# Interface mutations in a minibinder against a DSBA-like thioredoxin domain

Target, a DSBA-like thioredoxin domain-containing protein from Anaeromyxobacter: MSPHFRHAQPVALVLYEDPLSPWCLVAERRILTALEDVEGAFGALQLEPYPTRLEPRAMTKSERRALARAARKAAREPEAAAVTDDLWLSPDPPLTSIPALTALAAARLQGPSREAALRHAIREASLVRGLNVARTDVLLELAERAGLDLHRFAGALAAPATERRVREVHESAFDKGIRGAPALVIGDEWLVAGPRSVDEYRTVLRRYASARLGLAPLKTLH

Starting 65-residue minibinder: MLTVDEAKELFLKIVRESGVEFDEDIAENMFLQVYFQIPEDEKDAIVESLAQEYIANRRDEYPLK

Folding the sequences together gives this model.
Amino acid sequence: MSPHFRHAQPVALVLYEDPLSPWCLVAERRILTALEDVEGAFGALQLEPYPTRLEPRAMTKSERRALARAARKAAREPEAAAVTDDLWLSPDPPLTSIPALTALAAARLQGPSREAALRHAIREASLVRGLNVARTDVLLELAERAGLDLHRFAGALAAPATERRVREVHESAFDKGIRGAPALVIGDEWLVAGPRSVDEYRTVLRRYASARLGLAPLKTLH
Amino acid sequence: MLTVDEAKELFLKIVRESGVEFDEDIAENMFLQVYFQIPEDEKDAIVESLAQEYIANRRDEYPLK
């Protein structure tokens, strides 16, 4: 059947995110809420890595206090109300996002349900309980509790190719103009940088759907 | 040399003065993401350029390159 007479493929939705960022949690929840209210041109929201802390580097007390204040400010939002500043005040904060993001890439090899379960566990452990999710022992425990096959997970987590994939996705996103997380990419064409309100996400999604309908074959639309 | 808090407040001041519509808590978080990755000896010099990049992104946020 020619493309002129078939329904268009679902619009791709990609959220570039880092589980160490409470605003990525906020953005994800708001996008999912907005999608409930927007008619069905869109595919499932896909999450891709964007490290907010790339190369490990010691933090000053001033930097840690600023991150702690930022976490408290994010906790004012209903989507992030459980978030604490414990992570950044701990004696052993994560110096890089790469291990947690690599763990999510490892979990993806066991399917989207397992990846989502581990993402939830990592966010709870880090953003709520202040555990250092850059540590392998922490990640292994979280993966076990999230129901992953631990043998496969540990192997994938240790494989250099898994981390290399995370870094390649980040580099590609950076080359496309993405400069921080969260970042929502709609249809591989529109970038919404930073978290937005639910209403703003509804508006941009509806605007994209309307613009795309102008390109759809007349037979398939009414 | 600016403290983190002074650098953040300078960033926010520049964004406010630009007139773009923004949320200060969100802007602060985005600033910190980039600022903490900048080498220490460059941090004072970079604040204005980070603000200008943020302002530009607020004005032109839908097109993907």

The target site comprised a basic patch (R57, R69, K73), loops around R179 and P195, and a strand spanning E189 to A193. All structures and binding effects were computed rather than measured, and may be mistaken. Each round mutated the best design so far, termed the template.

## Round 1: E28W/L64W

Binder E28, in helix 2, formed a salt bridge with target K73. L64, in the binder's tail, lay against target K176, V185, D188, E189 and L191. The mutations appeared to leave predicted affinity far lower. No reliable pose emerged, and the effects of lost charge and added bulk could not be separated.

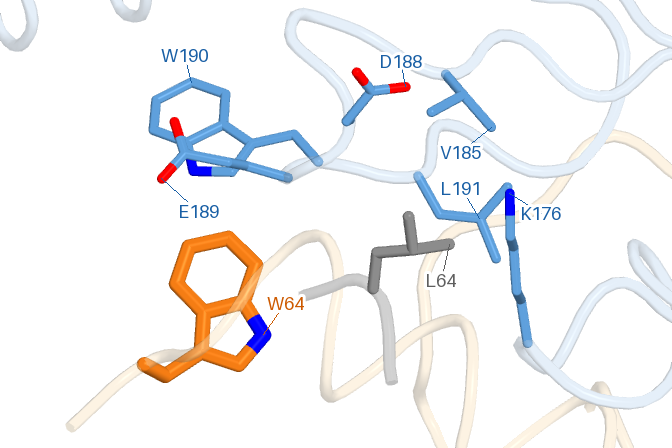
L64W overlaid on the earlier pose near target E189 and L191, with the old side chain gray, the new one orange and target residues blue. Each close-up shows one of several predicted models, with close polar atoms joined by dashes; a bond that most other predictions lack is treated as absent in the text.

## Round 2: F36H

F36, in helix 2, contacted target E63 and L67 and hydrogen-bonded to R57 through its backbone. The prediction for F36H was a gain in affinity, and it was carried forward. Histidine rested against target R57 and hydrogen-bonded to it, while a shifted pose paired binder D23 with target K73 and binder Q37 with target H170. The gain may have owed more to this repositioning than to histidine's own contacts.

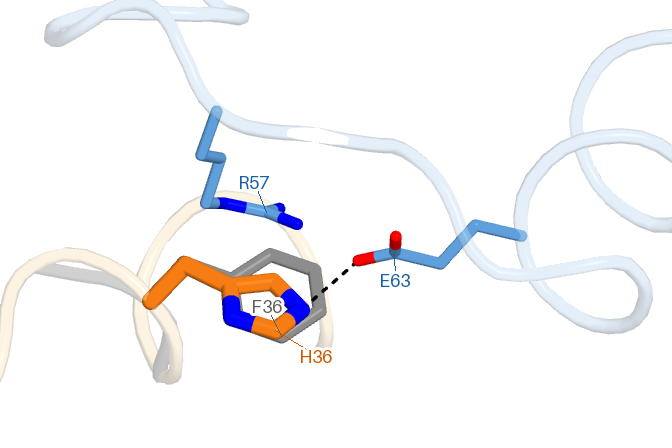
F36H in the new pose, with target R57 and E63.

## Round 3: R58E

R58, in helix 3, lay against target R196 despite their like charges and formed a salt bridge with E200. The variant's predicted affinity decreased sharply. It had no dependable pose, possibly because glutamate turned attraction to target E200 into repulsion.

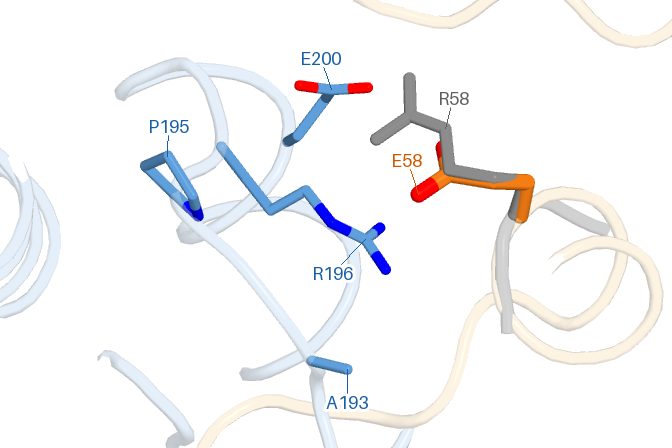
R58E overlaid on the earlier pose near target R196 and E200.

## Round 4: L64V

Besides its side-chain packing, L64 shared a backbone hydrogen bond with target E189. With L64V in place, the binder was predicted to fall far short of the template. Valine held no stable contact and the pose moved, suggesting that a shorter, beta-branched side chain could not anchor the tail.

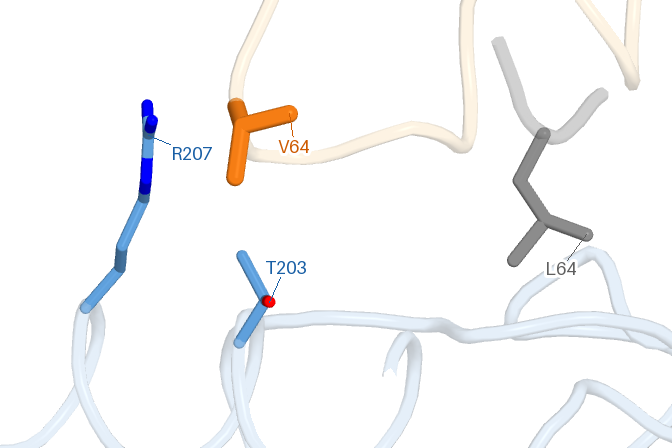
L64V in the new pose, with target T203 and R207.

## Round 5: N57Y

N57, in helix 3, hydrogen-bonded to target R196 and the backbone of L191 and A193. N57Y gave a large loss in computed affinity. Tyrosine retained contact only with target A193, probably because its ring could not reproduce the compact amide's bonding pattern.

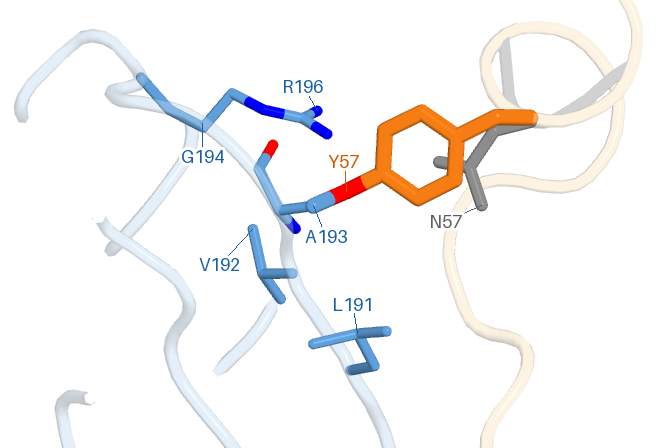
N57Y in the new pose, with target L191, A193 and R196.

## Round 6: D60P

D60, in the loop after helix 3, formed a salt bridge with target R207. D60P seemed to leave modelled affinity much lower. A backbone hydrogen bond to target R196 replaced the bridge, the pose shifted, and helix 2 lost contacts with target H170, G180 and G194. Proline's rigidity may have mattered more than the missing charge.

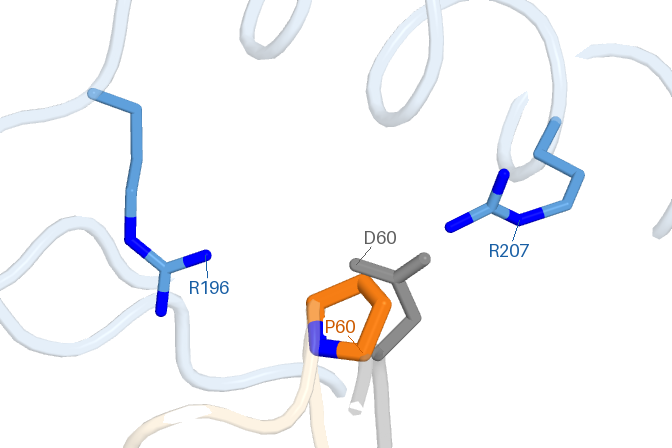
D60P with target R196 and R207.

## Round 7: D5P/Q37I

D5, in helix 1, had no stable contact in this template, whereas Q37, in helix 2, touched target L54 and hydrogen-bonded to H170. The calculations pointed to a large loss in affinity. The variant could not be placed confidently. A helix disturbed by proline, the loss of the amide, or both could have contributed.

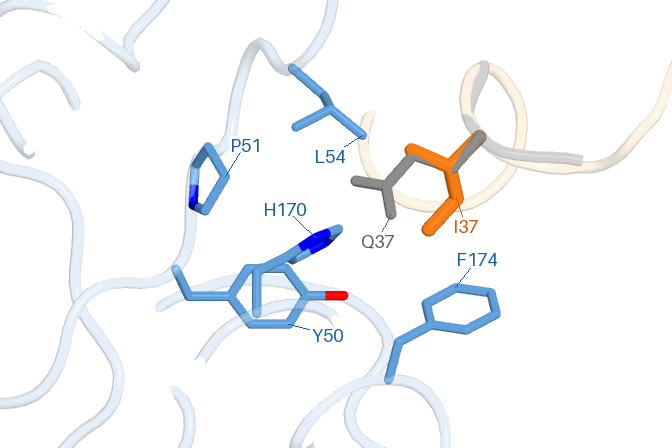
Q37I overlaid on the earlier pose near target Y50, L54 and H170.

## Round 8: Q37F/Y62R

Q37 contacted target L54 and H170, while Y62, in the tail, covered target W190, L191, V192 and V204. Predicted affinity fell steeply. Binder F37 still touched both partners, without the hydrogen bond, and R62 kept only its backbone bond to target L191. Binder N57 also lost its bonds to the strand. Either mutation could have been responsible.

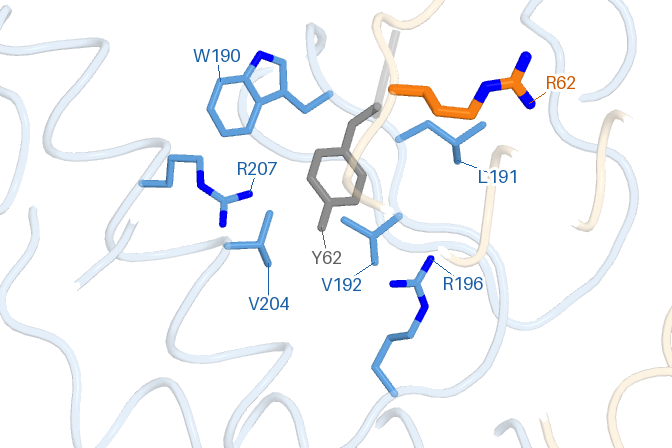
Y62R with target W190, L191, V192 and V204.

## Round 9: L50F

L50, in helix 3, rested against target R179. With L50F in place, the binder was predicted to outbind the template by a wide margin, and it became the new template. Phenylalanine kept the same partner, plausibly offering the arginine a broader, cation–π surface. Binder Q37 gained hydrogen bonds to target Y50 and the R179 backbone, although binder E53 lost its salt bridge to R179.

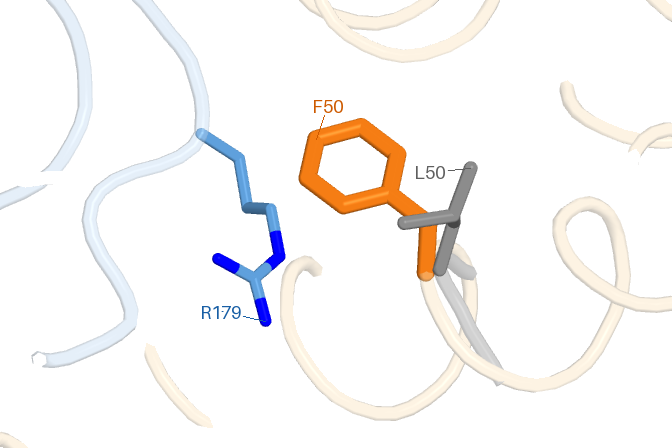
L50F with target R179.

## Round 10: E28G

In this template, E28 formed a salt bridge with target R69. E28G produced a large loss in predicted affinity. No reliable pose was obtained; glycine removed a charge facing the basic patch and may also have loosened helix 2.

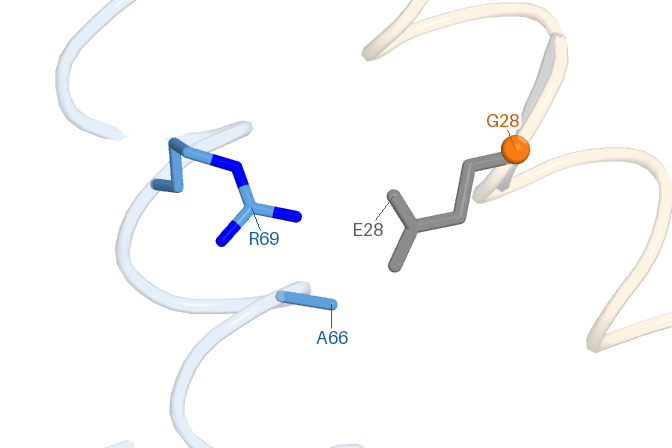
E28G overlaid on the earlier pose near target A66 and R69.

## Round 11: Y62D

Y62 lay across the target's hydrophobic strand and paired with the L191 backbone. Y62D appeared to leave computed affinity far lower. Aspartate made no lasting contact, and binder K65 lost its backbone bond to target K176. A short, charged side chain was presumably ill suited to this nonpolar surface.

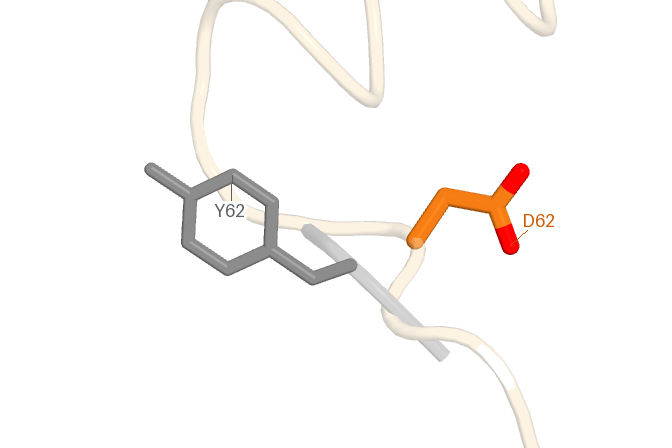
Y62D in the new pose, with no target residue close enough to draw.

## Round 12: E21K

E21, in a binder loop, had no persistent target contact. The prediction for E21K was no real difference in affinity, and the template was retained. Lysine likewise found no partner, which probably explained the tolerance of charge reversal.

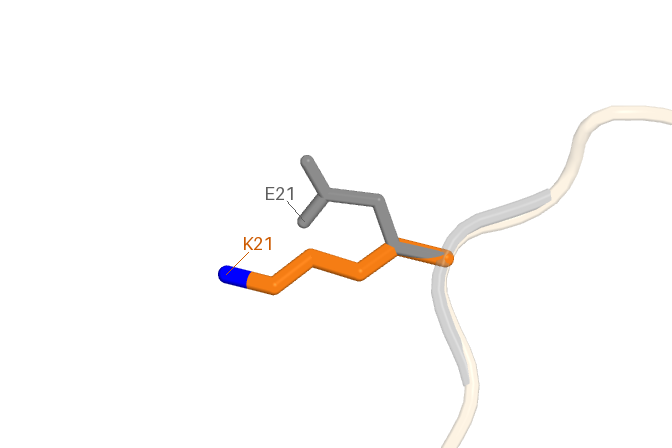
E21K, with no target residue within drawing range.

## Round 13: E21K/H36F

E21K was combined with a return to phenylalanine at position 36, where histidine touched and hydrogen-bonded to target R57. Predicted affinity was maintained, and the template stood. Binder K21 remained unengaged, and F36 met target R57 without the hydrogen bond. Since E21K alone was neutral, histidine appeared dispensable in this background.

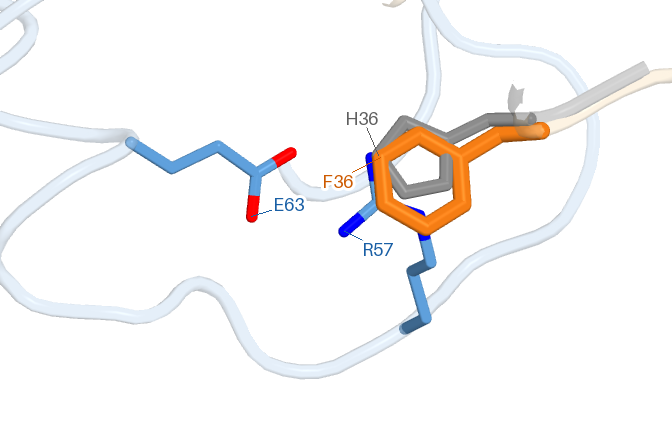
H36F with target R57 and E63.

## Round 14: I38Y/N57Y

I38, in the loop after helix 2, grazed target F174, while N57 bonded to target L191, A193 and R196. With both tyrosines in place, the binder was predicted to bind far more weakly than the template. Y38 remained peripheral, and Y57 traded the strand hydrogen bonds for one to the target G177 backbone. Round 5 suggested that N57Y alone could explain the loss.

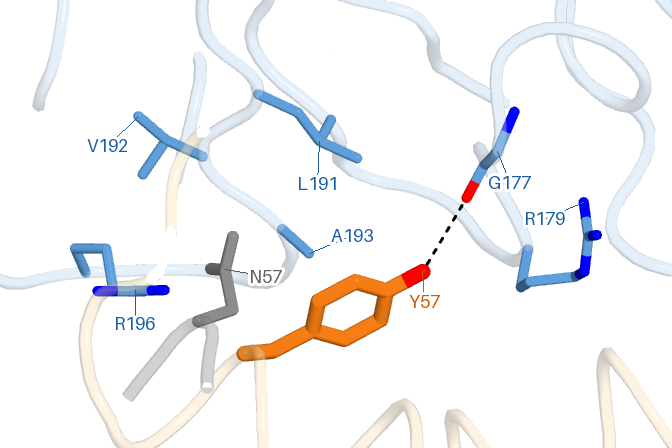
N57Y with target G177, L191, A193 and R196.

## Round 15: V34A/D60G

V34, in helix 2, lay against target R179, and D60 now only brushed target R207. The pair yielded a gain in predicted affinity and was kept. Binder A34 formed a backbone hydrogen bond with target R179, G60 stayed marginal, and binder P63 reached target W190, although some other tail contacts were lost. Alanine may have allowed a closer approach and glycine a more relaxed tail, but neither was tested alone.

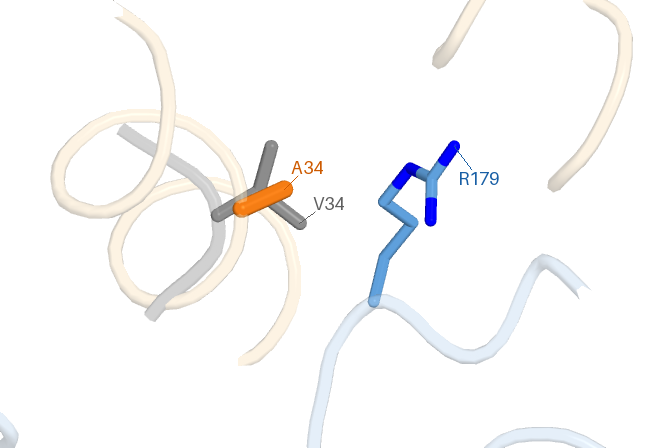
V34A with target R179.

## The V34A/F36H/L50F/D60G design

The best design had a confidently modelled interface and was predicted to bind far better than the starting minibinder.

Final sequence: MLTVDEAKELFLKIVRESGVEFDEDIAENMFLQAYHQIPEDEKDAIVESFAQEYIANRRGEYPLK

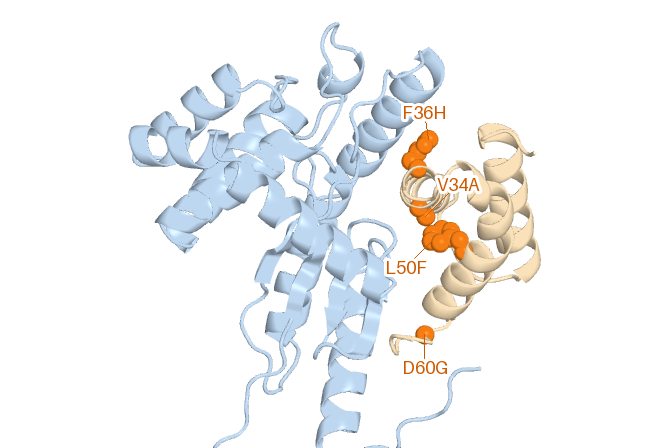
The final complex, with the target pale blue, the binder pale orange and side chains differing from the start as orange spheres.

Around target R179, the predictions favored an aromatic ring at binder position 50 and a hydrogen-bonding glutamine at 37, with alanine at 34 favored jointly with glycine at the more distant 60. Along the target strand, they favored a compact amide at binder position 57, an aromatic residue at 62 and leucine at 64. The preferred charges were acidic at 28, facing the basic patch, and basic at 58, facing target E200. Position 21 tolerated either charge, and 36 accepted histidine or phenylalanine once binder F50 was present.

The predictions disfavored tyrosine at 57, charge reversal at 58, proline at 60, charged residues at 62 and a shorter side chain at 64.